Q: What is the target, and where does the binder sit on it?

A: It is uracil-DNA glycosylase from Metamycoplasma, a repair enzyme that removes uracil from DNA. The site is made mostly of loops, and a 68-residue helical minibinder lies against them. Every structure and binding outcome here is a computed prediction, with no measurement behind it.

Q: Here is the target: MTFNFKNFLEQEMKKTYFKNLTSLLVTRPNPKDILPPRNKVFAAYENFDFDNLKVILIGQDPYPTKGVADGLCFSSLEAKTPASLLNIFSEIQSSYPDVVFNSNCLQTWKDQGVLLMNKILTVDAWKPLSHKKFGWEIFNHNLLEELNNEYENIIYLLLGNEAKNFVLDLDLSAQHILATSHPSPLGCHKGFKGSKIFEKVNTKLKEIGKKEINWSTN

And the starting binder: DEEEDEEVIKILKRILKKYKKLVKKNPEAKKYVDIQVVELLKDLAGYDKKVRKRGIKIIDKFLREMKK

Predicted starting complex, target first:
Amino acid sequence: MTFNFKNFLEQEMKKTYFKNLTSLLVTRPNPKDILPPRNKVFAAYENFDFDNLKVILIGQDPYPTKGVADGLCFSSLEAKTPASLLNIFSEIQSSYPDVVFNSNCLQTWKDQGVLLMNKILTVDAWKPLSHKKFGWEIFNHNLLEELNNEYENIIYLLLGNEAKNFVLDLDLSAQHILATSHPSPLGCHKGFKGSKIFEKVNTKLKEIGKKEINWSTN
Amino acid sequence: DEEEDEEVIKILKRILKKYKKLVKKNPEAKKYVDIQVVELLKDLAGYDKKVRKRGIKIIDKFLREMKK
Repeated sequence: MTFNFKNFLEQEMKKTYFKNLTSLLVTRPNPKDILPPRNKVFAAYENFDFDNLKVILIGQDPYPTKGVADGLCFSSLEAKTPASLLNIFSEIQSSYPDVVFNSNCLQTWKDQGVLLMNKILTVDAWKPLSHKKFGWEIFNHNLLEELNNEYENIIYLLLGNEAKNFVLDLDLSAQHILATSHPSPLGCHKGFKGSKIFEKVNTKLKEIGKKEINWSTN
Repeated sequence: DEEEDEEVIKILKRILKKYKKLVKKNPEAKKYVDIQVVELLKDLAGYDKKVRKRGIKIIDKFLREMKK
């Protein structure tokens, strides 16, 4: 049975936790300060080909500045590359010298089967993690449970302790785990730099008979 | 453990010192630096409570200094 995000969302919207989440969002004192824009909140899942799901990358919450977050974790609409994404690009380039990063938008990764999700899908401007425990964690955990029940051989790419902790109580026995420290300037020296983690993703994809990811961006 | 915690705090202070110097040389970089500092706050959430509280205090001090 193929996973369908629209059906999943419709079922979650009926649940008490989701109604509470909606109430919290609607009653924010500055609703224009909720990021990303409403039409981008589910961008990681909308128009994603779940039958081609290869990699799950989990971020925390959206960039808290207008015009930056596009609904994909680590992805940015700004010309100046954020520090964590810069470290990601540098690590990729160390394995793939010919890779080209024409933008900070990671849509081409999504198009190749990388689910670029955040644990928390919304945030108040300039107030990181301000929507923690609103219910997004439950929503995304339920989504991952359904994906794990429907598919096998998903590569969970876990960058940092928050991503590792988020999946601790999931049954990942049919999946593959690749993990290292967070790419931020604070965490990148604890294993992320020099890990070859993006090369390891492609090695695993080849082992399981799936097309490798071209890490270039448009 | 305690050595790891002190190393994290040392790295954080070094990063913020670099950001302060960048903004001093180029005031237009303040918006970019503010975004990076917010991302540091998010990264701290993955550390134990003692390190997280110390790191947040250091970042709060930096942000107050940068408003001047």

How do they meet?

A: The binder's second helix supplies most of the contacts, from Y32 against target K80 to K42 at target D61 and D43 at target S184. Its first helix rests on target P185 and L186. Each design is compared with its parent, the best design so far.

Q: What happens to affinity when Y32->W/K42->R is introduced into the binder?

A: Predicted affinity rises, and this design becomes the parent. Like the tyrosine, W32 lies against target K80 and hydrogen-bonds to the T81 backbone. R42 keeps the salt bridge to target D61 and the contacts with Q60 and P128, though not the lysine's hydrogen bonds. The larger groups may fill these places better, but neither substitution can be credited alone.

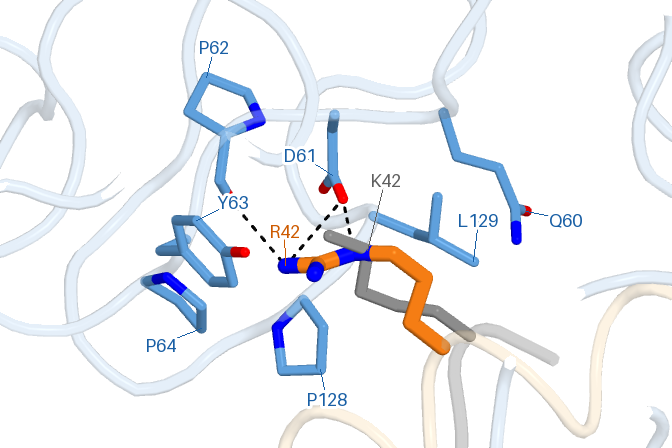
Binder K42->R near target Q60, D61 and P128, with the old side chain gray, the new one orange and target residues blue. These views use one predicted model apiece and draw its polar contacts as dashes; only those that persist from model to model count as bonds in the text.

Q: Following W32->Y/G46->K, how does the binder compare with the parent?

A: It is predicted to bind worse, so the parent stays. Position 32 keeps the same partners. G46 only grazes target N161 and E162, whereas the lysine hydrogen-bonds to target Q60 and H182. These added bonds do not explain the decline, and either substitution could be responsible.

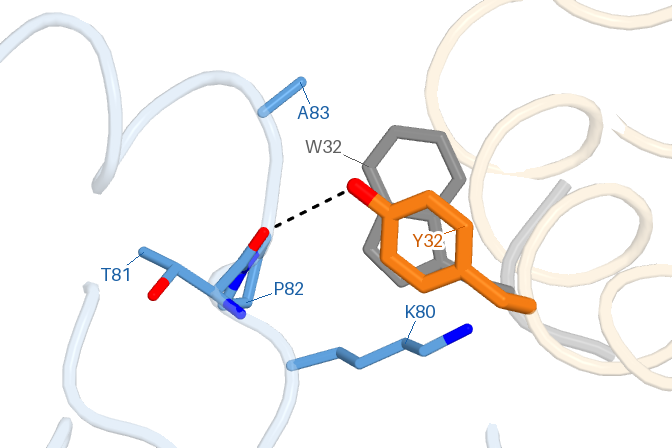
Binder W32->Y beside target K80 and T81.

Q: Is the I11->D/W32->S design a stronger or weaker binder than the parent?

A: Much weaker, by prediction. I11 sits against target L186, which the aspartate hardly reaches. S32 still meets target K80 but loses the T81 backbone bond, and binder I35 leaves target T65. A charge beside a leucine and the removal of a large ring are both plausible costs.

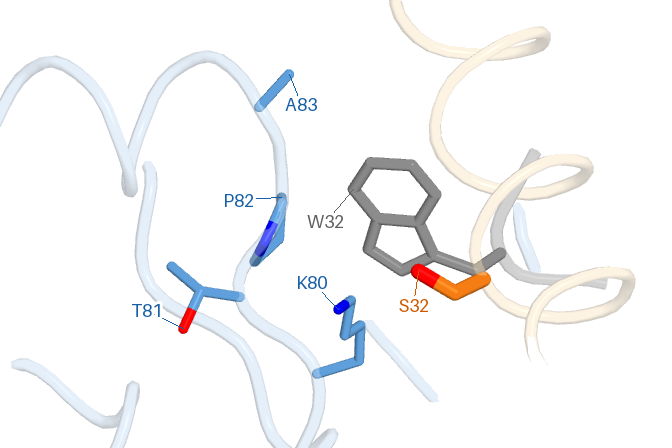
Binder W32->S beside target K80 and T81.

Q: Does V38->Y/L40->P reduce the binder's affinity?

A: Yes, it reduces the computed affinity. Y38 keeps the valine's contacts with target P64, W126 and P128 and adds a hydrogen bond to the W126 backbone, while P40 meets target L186 more fully than the leucine. However, binder D34 loses target W126, and binder E39 shifts from target Y63 to A83 and S84. Proline lacks the backbone NH that a helix uses, so it may distort the second helix.

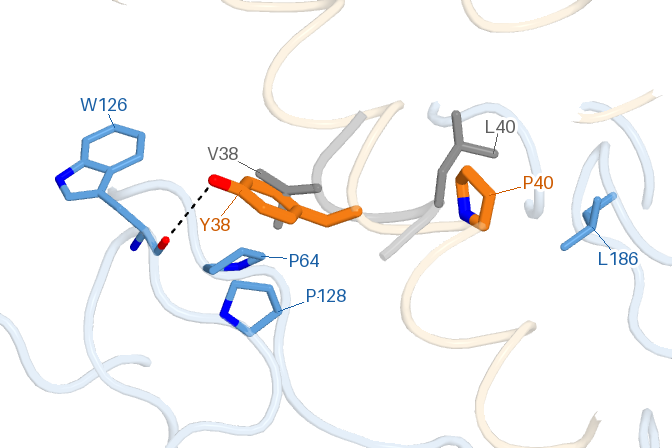
Binder V38->Y/L40->P with target P64, W126, P128 and L186.

Q: Is L40->I worth pursuing for binding?

A: No, it is expected to bind worse. Both side chains only brush target L186. Elsewhere, binder R42 loses target P128, although binder K31 and E39 gain target E78 and S84, respectively. The contacts give no clear cause; isoleucine, which branches close to the backbone, may suit this helix less well.

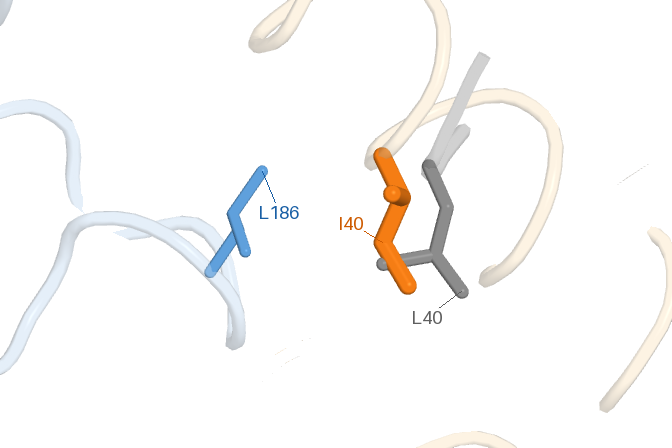
Binder L40->I near target L186.

Q: Does L12->S/R42->K leave affinity intact?

A: No, modelled affinity drops sharply. K42 retains the salt bridge to target D61 and bonds to its backbone, but gives up the arginine's contact with Q60. Position 12 stays at the fringe of target L186. Serine there might weaken the binder's own hydrophobic packing, though the substitutions are not separated.

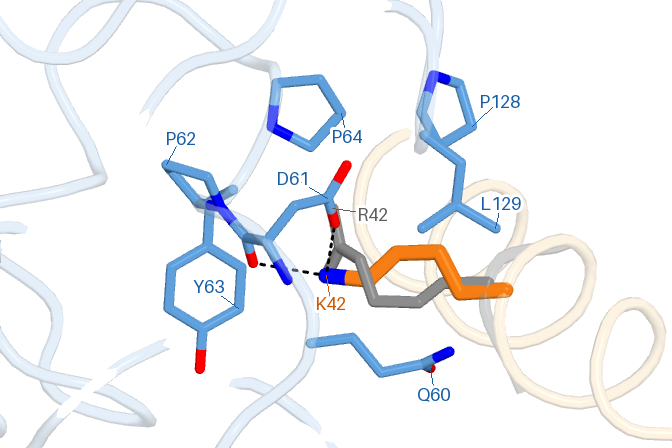
Binder R42->K among target Q60, D61 and P128.

Q: What happens to affinity with R42->Q/A45->D?

A: It holds about steady in the prediction, and the parent is kept. Q42 replaces the salt bridge to target D61 with hydrogen bonds. Where A45 makes only slight contact, D45 hydrogen-bonds to target Q60, touches L129 and forms a salt bridge with K132, but also sits near the like charge of E162. Gains and losses may cancel.

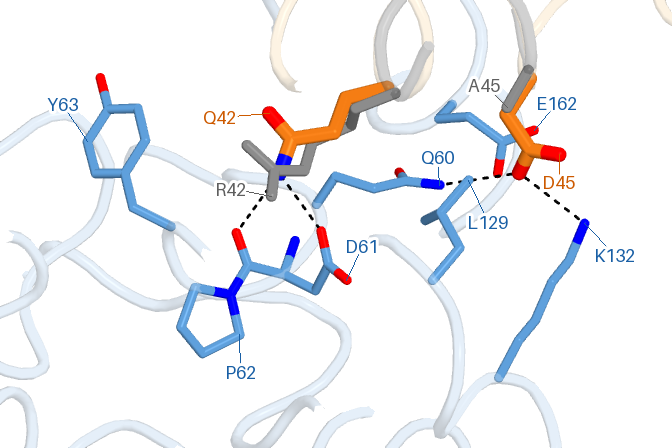
Binder R42->Q/A45->D with target Q60, D61, L129, K132 and E162.

Q: Following G46->H/Y47->V, how does binding compare with the parent's?

A: It is predicted to be worse. H46 hydrogen-bonds to target Q60 and presses against E162, which the glycine scarcely meets. In the adjoining binder loop, V47 loses the tyrosine's light contacts with target L186, G187 and K190. Crowding at 46 or loss of the ring at 47 could account for it.

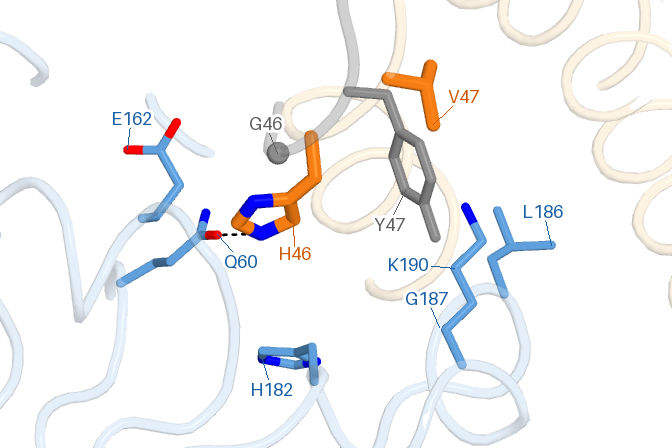
Binder G46->H/Y47->V with target Q60, E162, L186, G187 and K190.

Q: Is the V38->L design stronger or weaker than the parent?

A: Stronger, as modelled, and L38 joins W32 and R42 in the new parent. The leucine keeps target P64 and W126 while letting go of P128. Binder I35 gains target V68, and binder K31 pairs with target E78, though that pair also appears in losing designs. Leucine probably fits this nonpolar patch well, and it favors a helix more than valine does.

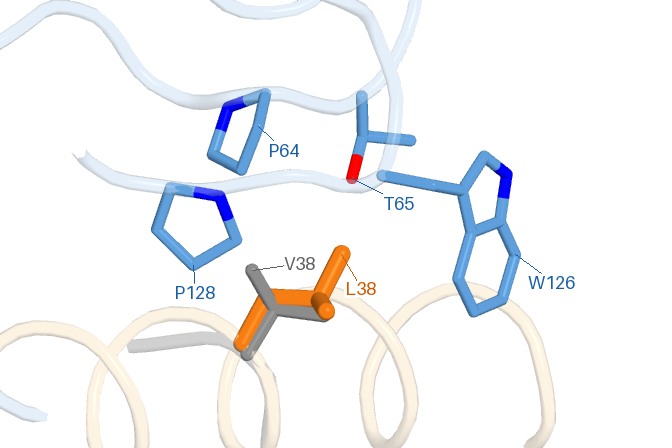
Binder V38->L beside target P64, W126 and P128.

Q: Does R42->F reduce affinity?

A: Yes, the predicted reduction is large. The ring lies against target D61, P64 and P128 but cannot reproduce the arginine's salt bridge or its hydrogen bond to the D61 backbone. Covering a carboxylate without offering it a polar partner is a likely penalty.

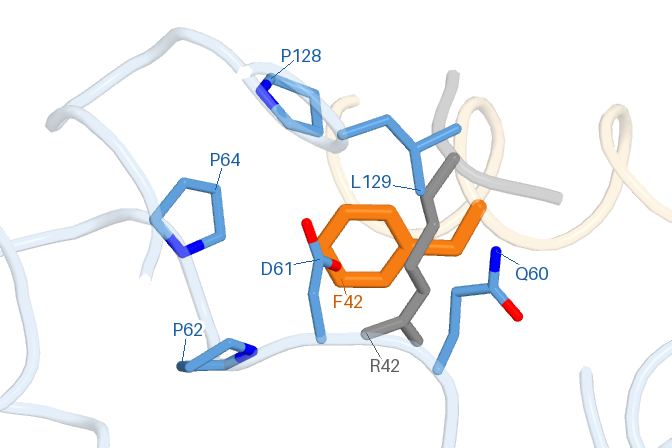
Binder R42->F among target D61, P64 and P128.

Q: Is L12->F/G46->R worth pursuing?

A: No, its computed binding is far worse. F12 contacts target L186, as the leucine does in this parent. R46 goes beyond the glycine's faint contact with target E162, also reaching H182 and hydrogen-bonding to S184, while binder L44 loses target L186. Added bulk at either position may disturb how the helices sit.

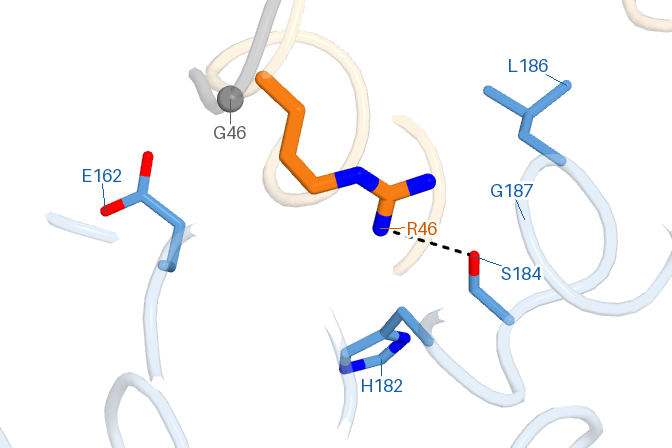
Binder G46->R near target E162, H182 and S184.

Q: Does Q36->M leave affinity intact?

A: No, predicted affinity drops steeply. Q36 rests on target P82 and hydrogen-bonds to the A83 backbone. Methionine touches A83 but keeps neither interaction, and new contacts from binder E39 to target S84 do not compensate. Since the side chains are similar in size, the glutamine's amide appears to be what matters.

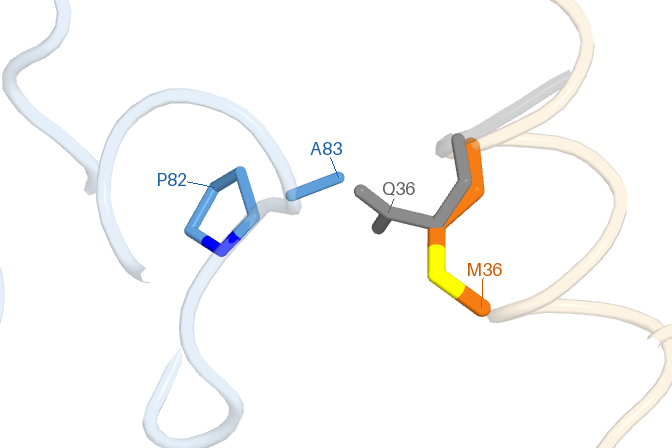
Binder Q36->M beside target P82 and A83.

Q: What happens to affinity when K31->E is introduced?

A: It is predicted to fall. The salt bridge to target E78 disappears, and E31 finds no lasting partner. Binder I35 also loses target V68. This suggests that a positive charge is useful opposite that acidic residue.

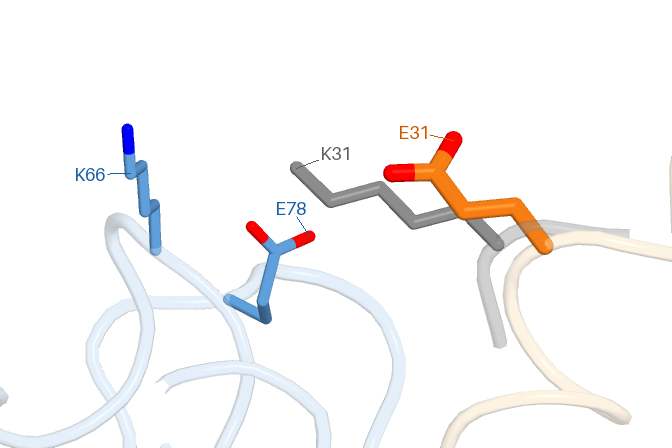
Binder K31->E near target K66 and E78.

Q: Following D43->T, how does the binder compare with the parent?

A: It is expected to bind comparably, and D43 stays. The aspartate hydrogen-bonds to target S184, whereas the threonine nestles against S184 and L186. Packing seems able to stand in for the hydrogen bond here.

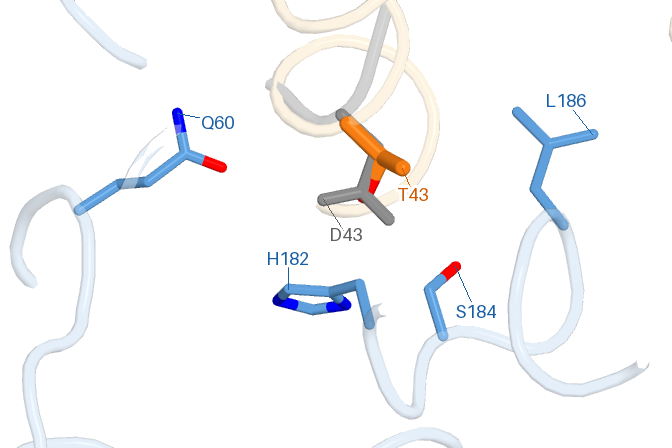
Binder D43->T beside target S184 and L186.

Q: Is I35->W/Q36->I stronger or weaker than the parent?

A: Far weaker, by prediction. W35 keeps target T65 and V68 and trades Y63 for E78 and K80, while I36 loses the bond to the target A83 backbone. Also lost are binder K31's salt bridge, W32's hydrogen bond and D34's contact with target W126. The bulky ring may displace its neighbors, but losing Q36 could be enough, as the methionine design suggests.

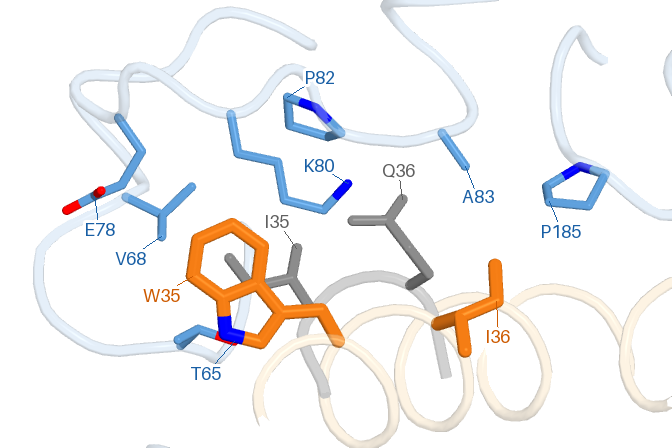
Binder I35->W/Q36->I with target T65, V68, E78, K80 and A83.

Q: Does A29->E reduce affinity?

A: No, it raises the predicted affinity, and this design becomes the parent. The alanine has no stable contact with the target, while the glutamate forms a salt bridge with target K80, the lysine that binder W32 lies against. Binder D43 also settles against target S184. The gain probably comes from adding a complementary charge at the rim of the interface.

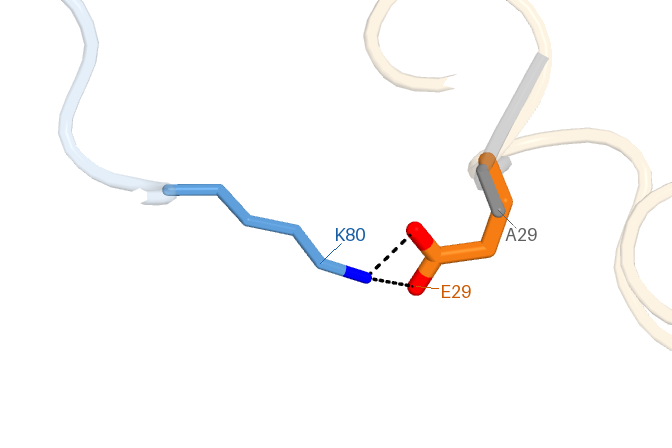
Binder A29->E beside target K80.

Q: Is G46->R on its own worth pursuing?

A: No, it is modelled to bind worse. The glycine lies lightly by target N161 and E162, and the arginine merely skims E162, H182 and G187. Meanwhile binder L12 loses target L186, the backbone of binder R42 loses its bond to target Q60, and binder D43 eases off target S184. A long side chain here seems to unsettle existing contacts.

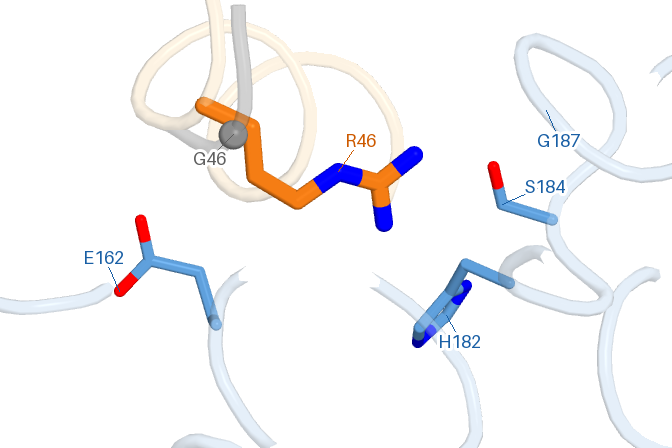
Binder G46->R near target E162, H182 and G187.

Q: Which design is best overall?

A: The one carrying A29->E/Y32->W/V38->L/K42->R. It is predicted to bind far better than the start, and its interface is modelled with confidence.

Its sequence is: DEEEDEEVIKILKRILKKYKKLVKKNPEEKKWVDIQVLELLRDLAGYDKKVRKRGIKIIDKFLREMKK

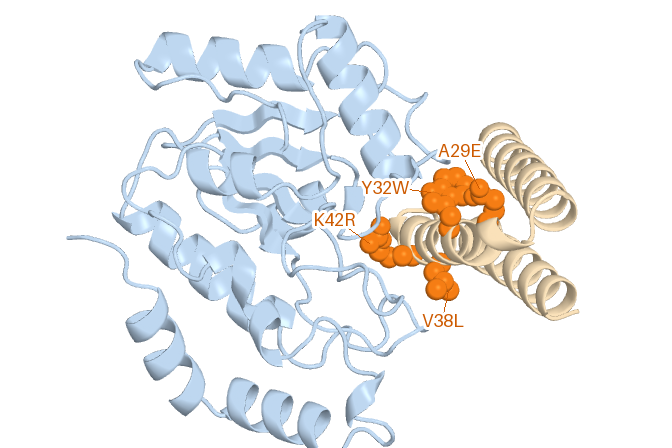
The whole final complex, with the target pale blue, the binder pale orange and side chains that differ from the start as orange spheres.

Q: What does this target want from a binder?

A: The predictions favor an undisturbed second helix with well-placed polar side chains: glutamine at binder position 36 for the target A83 backbone, and arginine at 42 for target D61. Glutamine at 42 is tolerated, at least alongside D45. At the rim they favor complementary charges, with binder E29 facing target K80 and binder K31 facing target E78.

For packing, the favored design has tryptophan at 32 against target K80, isoleucine at 35 against target T65 and V68, and leucine at 38 against target P64 and W126. Binder I11, L12, L40 and L44 surround target L186. The evidence for positions 11, 12, 32 and 35 comes only from paired substitutions, and for 44 only from contacts. Position 43 accepts aspartate or threonine.

The predictions disfavor nonpolar replacements at binder positions 36 and 42, an acid at 31, and isoleucine or, probably, proline at 40. Every design with a large side chain in place of G46 also fares worse, even when it adds hydrogen bonds, so a new contact has to be weighed against what it may disturb.